Mutating a nanobody against a fungal ureidoglycolate hydrolase

The target was ureidoglycolate hydrolase from a Sordariomycetes fungus, possibly a single domain of the protein. Its site combined strands and loops, with nonpolar side chains lying close to acidic ones. All structures and binding outcomes here came from prediction, and none was measured.

Target sequence: MFTCASRALPRRLEAGVEREVFPVTVLERHPFTSQTFVPLRADPQSRYLVVVAPSLSPSAQDQQLPVPSSRPPGTIANRELPGRGLPDLKGLRAFIATTDQAVTYGAGTWHSPMVALGPADKAIDFFVFQFANEVSVEDCQEVLFGPSTVTIRLQPQSRASKL

The starting binder, a 113-residue nanobody: EVQLVESGGGVVQPGGSLRLSCVASRITSVGGYEAWYRQTPGNQRDWLATINRRKRAVYADSVKGRFTVSRDNAKNTVYLQMNSLRPEDTALYYCRDIFRWYWGQGTLVTVSS

The predicted pose of the binder on its target:
């Protein structure tokens, strides 16, 4: 079980509209492991932010990512293993999910660590399970960014009709 | 719960060095990402650096080469080493878990003759 503490996102006023924003400061992935997060216990109004990105082709800039030191028999050598390729920030996608929704990250999918949304005294409990290939590899890669590199702007919430 | 406490601030002359500490009280924190910020009066807090549990770090251009963030996971402590200090580095310095939205009191650094 994984407990994710909620947080309020920063707000930014743009053209008279106040939006919650999420600066993308970390992306991580499990090169050979898929993960599923299922909300277990949460306030029914709780939400969470899912952020994913595809991988770029391998390049000189990704040499510091951990790569497998060995392969199981039968694994095709020289195929692009998911242990290479930095996040493609142009393909970054973000979703708001509710506690009725689970999320699965496929092996090698860049994603933000889970972000629960709401007051700081709330949390979302997740059941987490993982499926791994038979390849013995580094379980987690990550890339750090400064807070101004990529910022997600969330849709403004309607405030007039929800009383 | 988790509380991060900054210390090590003081008065130092231009060109001097200072090391700030950030101590987690109980748990190093889930996620293991800590960041340093600074704030001058009347301005918003400026991000300086972020470090993860594996000691990888990213820096703001304004401090790259002069400031180094490090951590000692056994002591639940994150450090900010500040070298070649300038008067414009005078500020209140904060340490924060990047996934928790709260600020401590900070530690004051004054760079003056």
């Amino acid at each position: 079980m994984f407990t994710c503490a909620s947080r309020a996102l920063p707000r930014r006023l743009e053209a008279g509209v106040e939006r919650e924003v999420f600066p993308v400061t970390v992306l991580e992935r499990h090169p050979f492991t898929s993960q599923t997060f299922v909300p277990l216990r949460a306030d029914p109004q709780s939400r969470y932010l899912v952020v994913v990105a595809p991988s770029l082709s391998p390049s000189a800039q990704d040499q510091q990512l951990p790569v497998p030191s060995s392969r199981p028999p039968g694994t095709i050598a020289n195929r692009e293993l998911p242990g290479r390729g930095l996040p493609d920030l142009k393909g970054l996608r973000a979703f708001i999910a509710t506690t009725d929704q689970a999320v699965t990250y496929g092996a090698g999918t860049w994603h933000s660590p889970m972000v629960a949304l709401g007051p700081a005294d709330k949390a979302i409990d997740f059941f987490v399970f993982q499926f791994a290939n038979e390849v013995s590899v580094e379980d987690c890669q990550e890339v750090l960014f400064g807070p101004s590199t990529v910022t997600i702007r969330l849709q403004p919430q309607s405030r007039a009709s929800k009383l | 719960e988790v509380q991060l406490v900054e210390s090590g601030g003081g008065v130092v002359q231009p060109g001097g060095s200072l090391r700030l500490s950030c101590v987690a009280s109980r748990i190093t924190s889930v996620g293991g990402y800590e960041a340093w910020y600074r704030q001058t009066p009347g301005n918003q807090r400026d991000w300086l650096a972020t470090i993860n549990r594996r000691k990888r770090a990213v820096y703001a251009d304004s401090v790259k080469g002069r400031f180094t963030v490090s951590r000692d996971n056994a002591k639940n402590t994150v450090y900010l080493q500040m070298n070649s200090l300038r008067p414009e580095d005078t500020a209140l310095y904060y340490c924060r878990d990047i996934f928790r939205w709260y600020w401590g009191q900070g530690t004051l650094v004054t760079v003056s003759s």

Residues are numbered sequentially along each chain, without an antibody numbering scheme. At the start, binder Y33 in CDR1 lay against target V26, E142 and L144. CDR2 met target C140, E142 and L144, framework W47 covered target G146 and P147, and CDR3 reached target P10 and P113. Each mutation was made in the parent, meaning the best design up to that point.

Trial 1. As long as G32Y was included, the binder was predicted to fall far short of the parent. Binder G32 in CDR1 had no consistent target contact, and with tyrosine the complex could not be modelled reliably. Glycine allows backbone shapes that other residues resist, so a large ring may have distorted the loop carrying Y33.

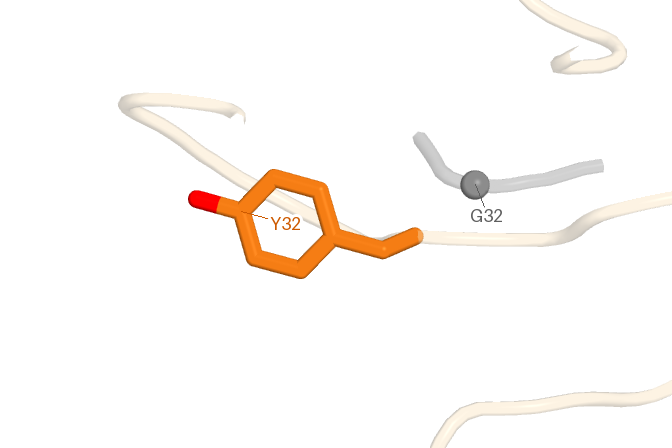
G32Y is shown with the old side chain in gray and the new one in orange; target residues, blue in these close-ups, are too distant to appear here. Here and below, any dashes link polar atoms that lie close in one sampled model; the discussion ignores those that don't recur across predictions.

Trial 2. Predicted engagement of the target by the Y33N variant waned sharply. Binder Y33 had rested on target V26, E142 and L144 and hydrogen-bonded to E142, whereas asparagine gave no dependable binding arrangement. A short polar side chain probably could not cover the nonpolar part of this patch.

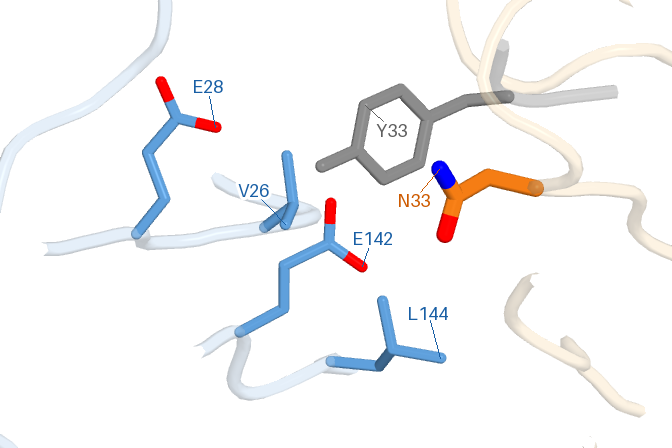
Y33N is shown with target V26, E28, E142 and L144.

Trial 3. Computed binding strength for the W101F variant seemed level with the parent's. In CDR3, binder W101 had leaned on target P10, and phenylalanine reached both L9 and P10. Binder R54 also gained a salt bridge to target E138, and binder F99 a backbone hydrogen bond to target R7. These additions brought no net advantage, so W101 stayed.

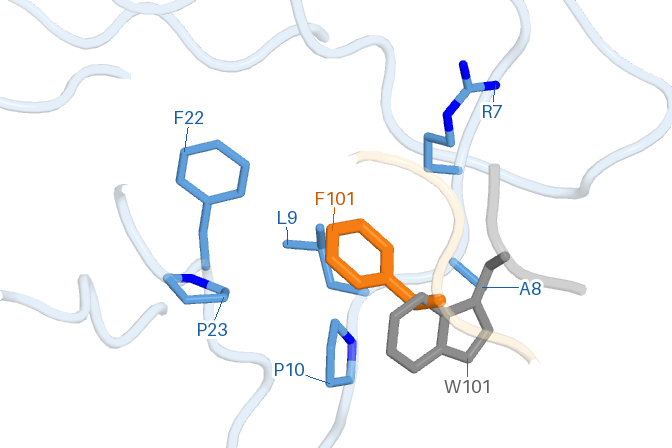
W101F is shown with target R7, A8, L9, P10, F22 and P23.

Trial 4. F99H was predicted to be strongly unfavorable for binding. Binder F99 in CDR3 had sat against target P113, but with histidine no trustworthy placement emerged. Proline offers a nonpolar face to aromatic rings, and the smaller, more polar histidine was presumably a poor substitute there.

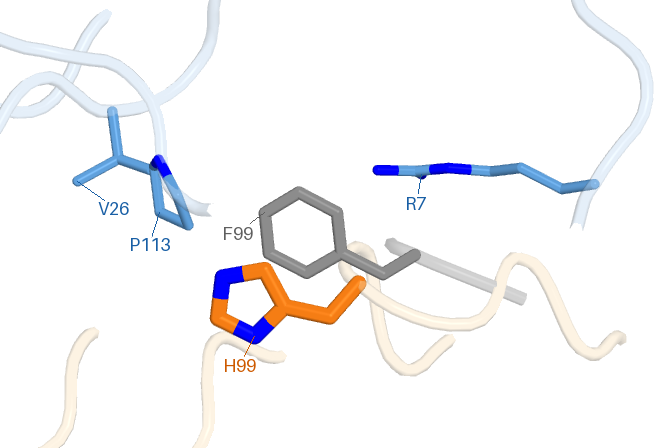
F99H is shown with target R7, V26 and P113.

Trial 5. Honestly, the Y33L mutant looked like a wash in the predictions. Leucine kept the contact with target V26 but gave up L144 and E142, including the hydrogen bond. Set beside Y33N, this suggested that nonpolar bulk mattered more at binder position 33 than the hydroxyl did. The parent kept its tyrosine.

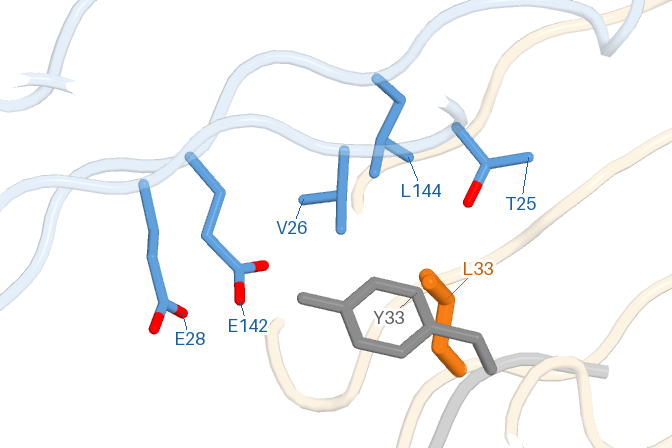
Y33L is shown with target T25, V26, E28, E142 and L144.

Trial 6. With N52G included, the binder was expected to outbind the parent. Binder N52 in CDR2 had hydrogen-bonded to target E142 and rested on L144, while glycine only grazed them. The binder shifted, and its W101 left target P10. In exchange, binder Y33 gained a hydrogen bond to target E28, and binder R53 gained a salt bridge to E28 and a backbone hydrogen bond to E142. Removing the side chain apparently let its neighbors settle against these glutamates. N52G was carried forward.

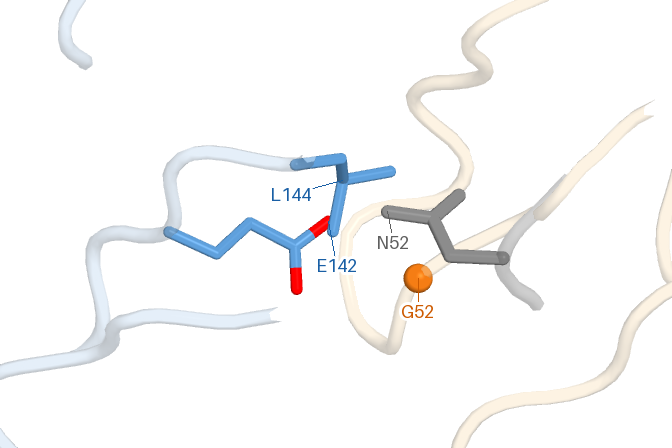
N52G is shown with target E142 and L144.

Trial 7. Modelled engagement of the target by the I51R variant weakened. At this CDR2 position, both isoleucine and arginine merely brushed target L144. In CDR3, binder I98, F99 and W101 picked up contacts with target V26, F22 and the A8 backbone, respectively, but I98 lost its backbone hydrogen bond to target R7. Isoleucine may have served mainly to support the binder's own structure, a role a charged residue would fill poorly.

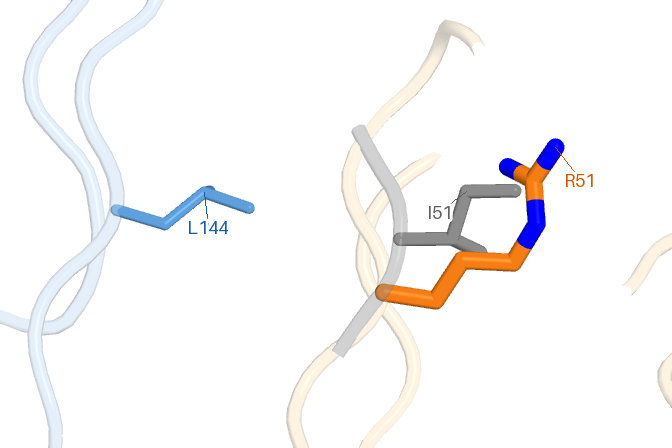
I51R is shown with target L144.

Trial 8. Predicted binding strength for the R100K variant was lower than for the parent. Binder R100 in CDR3 had made only glancing contact with target T3 and A5, and lysine held no lasting contact. Target R7 lost both its hydrogen bond to the binder's I98 backbone and its contact with binder W101. Since the charge was preserved, a disturbance of the loop seemed the likelier cause.

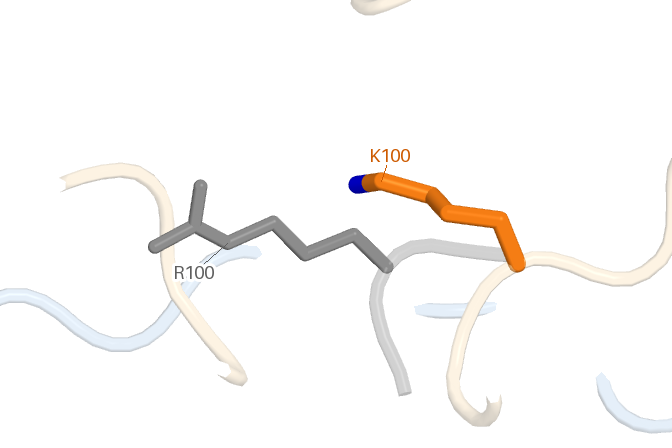
R100K is shown with the old binder laid onto the new pose and no target residue near enough to draw.

Trial 9. I51L was computed to be unfavorable for binding. Like isoleucine, leucine scarcely reached target L144, yet the bond from binder I98 to target R7 disappeared again. With both a charged and a nonpolar replacement faring worse, isoleucine's particular branched shape may have mattered. The local contacts did not explain the effect.

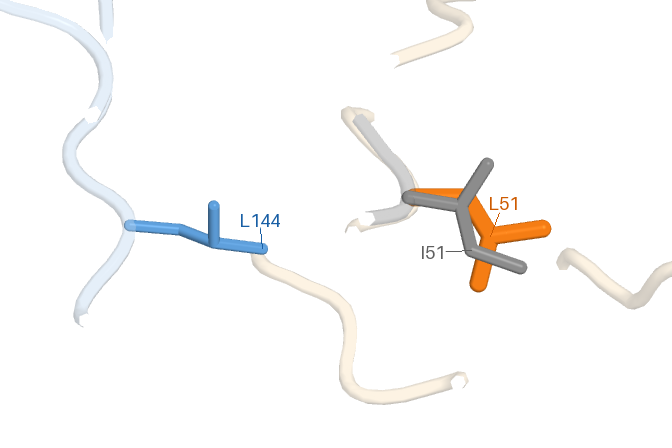
I51L is shown with target L144.

Trial 10. The R54S mutant looked like an improvement in the model. Binder R54 in CDR2 had hydrogen-bonded to the backbones of target S136 and C140 and lain along V137, C140 and E142. Serine kept only the E142 contacts, including the backbone hydrogen bond, and added a side-chain hydrogen bond to that glutamate. In CDR3, binder R100 gained contact with target F2 and a backbone-to-backbone bond with A5, which binder W101 also met. A short hydroxyl donor plausibly suited E142 and let the binder seat better. R54S joined the parent.

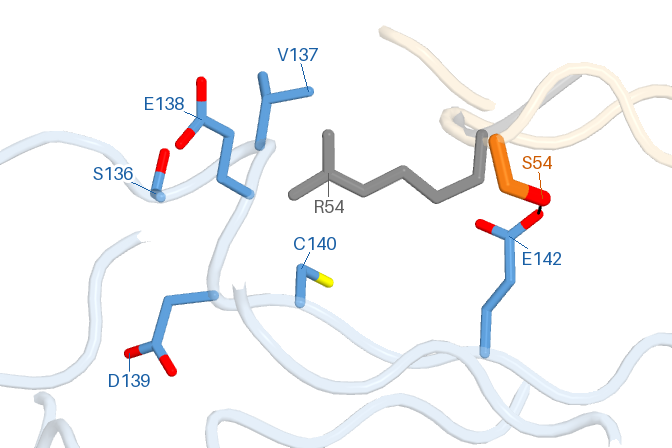
R54S is shown with target S136, V137, E138, D139, C140 and E142.

Trial 11. With V58L included, the binder was predicted to track the parent closely. Binder V58 in CDR2 had rested on target L144, and the longer leucine extended to F145 as well. Either aliphatic side chain seemed adequate for this nonpolar surface, and valine was retained.

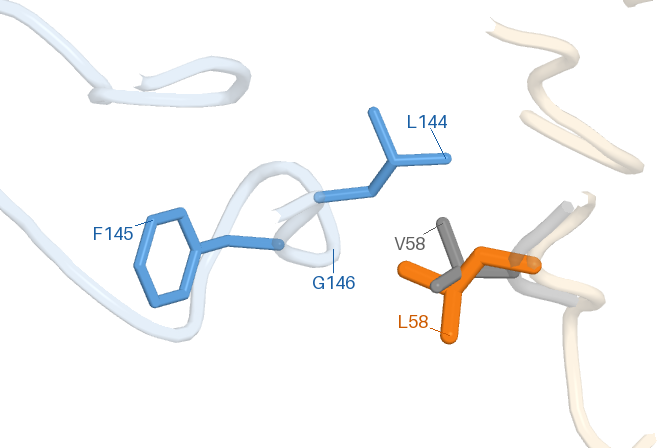
V58L is shown with target L144, F145 and G146.

Trial 12. Computed engagement of the target by the R100W variant waned. Arginine had contacted target F2 and paired its backbone with A5, whereas tryptophan only skimmed A5, S6, R7 and A120. Binder W101 and Y102 lost their hold on target A5, and binder I98 lost its bond to target R7. The bulky ring probably unsettled CDR3 along the target's N-terminal segment.

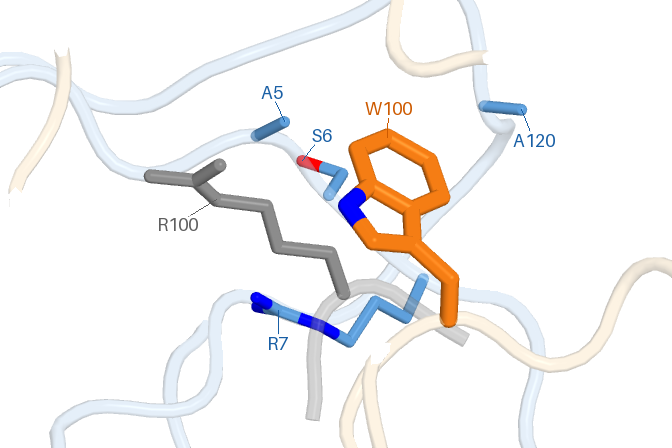
R100W is shown with target A5, S6, R7 and A120, with the old binder laid onto the new pose.

Trial 13. Predicted binding strength for the R96H variant was higher than for the parent. Neither residue at this position, at the base of CDR3, touched the target consistently, and binder R100 actually lost its contact with target F2. The contacts did not account for the gain, though an indirect effect on the loop was possible. R96H was kept.

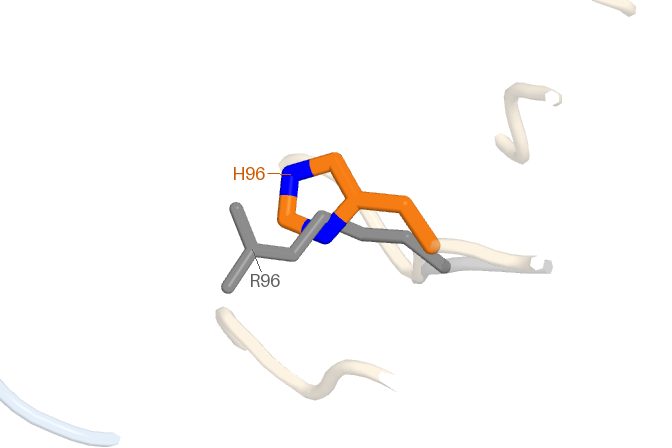
R96H is shown with no target residue near enough to draw.

Trial 14. G52S was predicted to be neutral for binding. Where glycine had hardly reached the target, serine hydrogen-bonded to E142 and rested on L144. However, binder R53 and S54 both lost their backbone hydrogen bonds to target E142. The gains and losses seemed to cancel, and glycine remained.

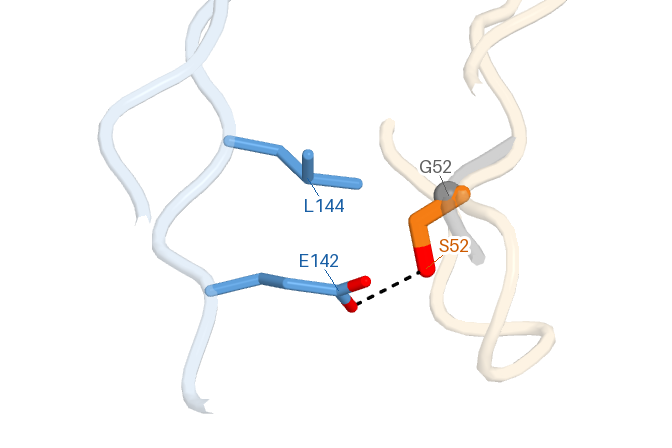
G52S is shown with target E142 and L144.

Trial 15. The R100K mutant, now made in a parent carrying R54S and R96H, looked like an even trade in the predictions. Lysine preserved the backbone-to-backbone hydrogen bond with target A5, which the parent in trial 8 had lacked. With that pairing in place, the choice between these flexible, basic side chains may have mattered less. Arginine stayed.

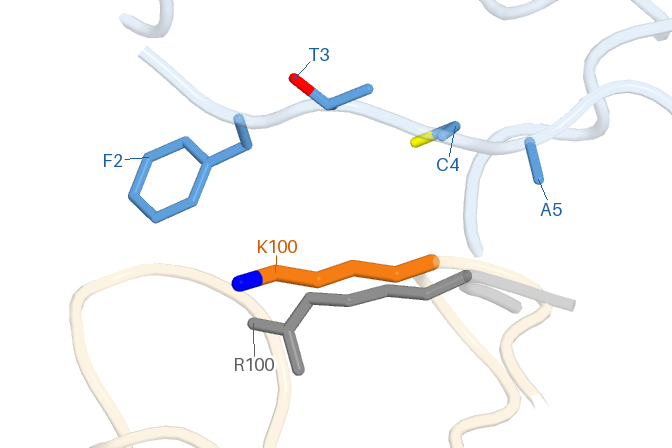
R100K is shown with target F2, T3, C4 and A5.

The best design overall was N52G/R54S/R96H. It was predicted to bind far better than the starting nanobody, and its interface was modelled with confidence.

Final sequence: EVQLVESGGGVVQPGGSLRLSCVASRITSVGGYEAWYRQTPGNQRDWLATIGRSKRAVYADSVKGRFTVSRDNAKNTVYLQMNSLRPEDTALYYCHDIFRWYWGQGTLVTVSS

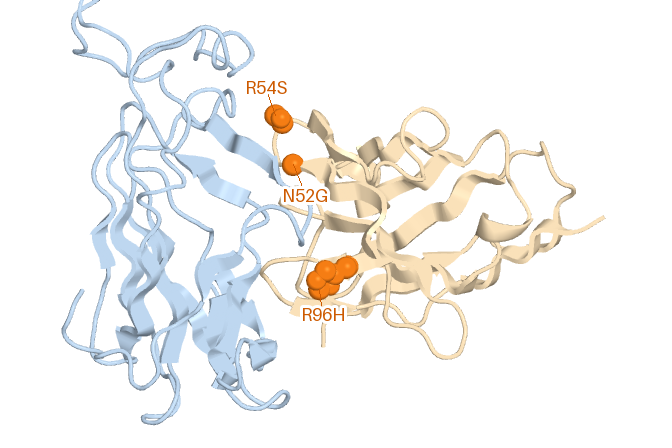
The final complex is shown with the target in pale blue, the binder in pale orange and the side chains that differ from the start as orange spheres.

The predictions favored bulky, largely nonpolar side chains at binder positions 33 and 99. In the final design, Y33 and F99 both covered target V26 and P113, with Y33 also reaching L144 and F99 reaching V115. Leucine was tolerated at 33 in the starting design, although tyrosine could also hydrogen-bond to target E28 and E142. Nearby, valine or leucine at binder 58 suited target L144, and binder W47 covered target G146 and P147.

Around the target's glutamates, the models favored glycine or serine at binder 52, a serine at 54 bonding to E142, and an arginine at 53 pairing with E28. Binder R56 added a hydrogen bond to the target's Q64 backbone. CDR3 fared best with the backbones of I98, F99 and R100 bonded to target R7 and A5, and with aromatic W101 and Y102 alongside. Arginine was the safer choice at 100, and histidine was preferred at 96 for reasons that remained unclear.

The predictions argued against smaller polar residues at binder 33 or 99, large rings at 32 or 100, and arginine or leucine in place of I51. They also cautioned against disturbing the bond from binder I98 to target R7, whose loss repeatedly accompanied weaker predicted binding.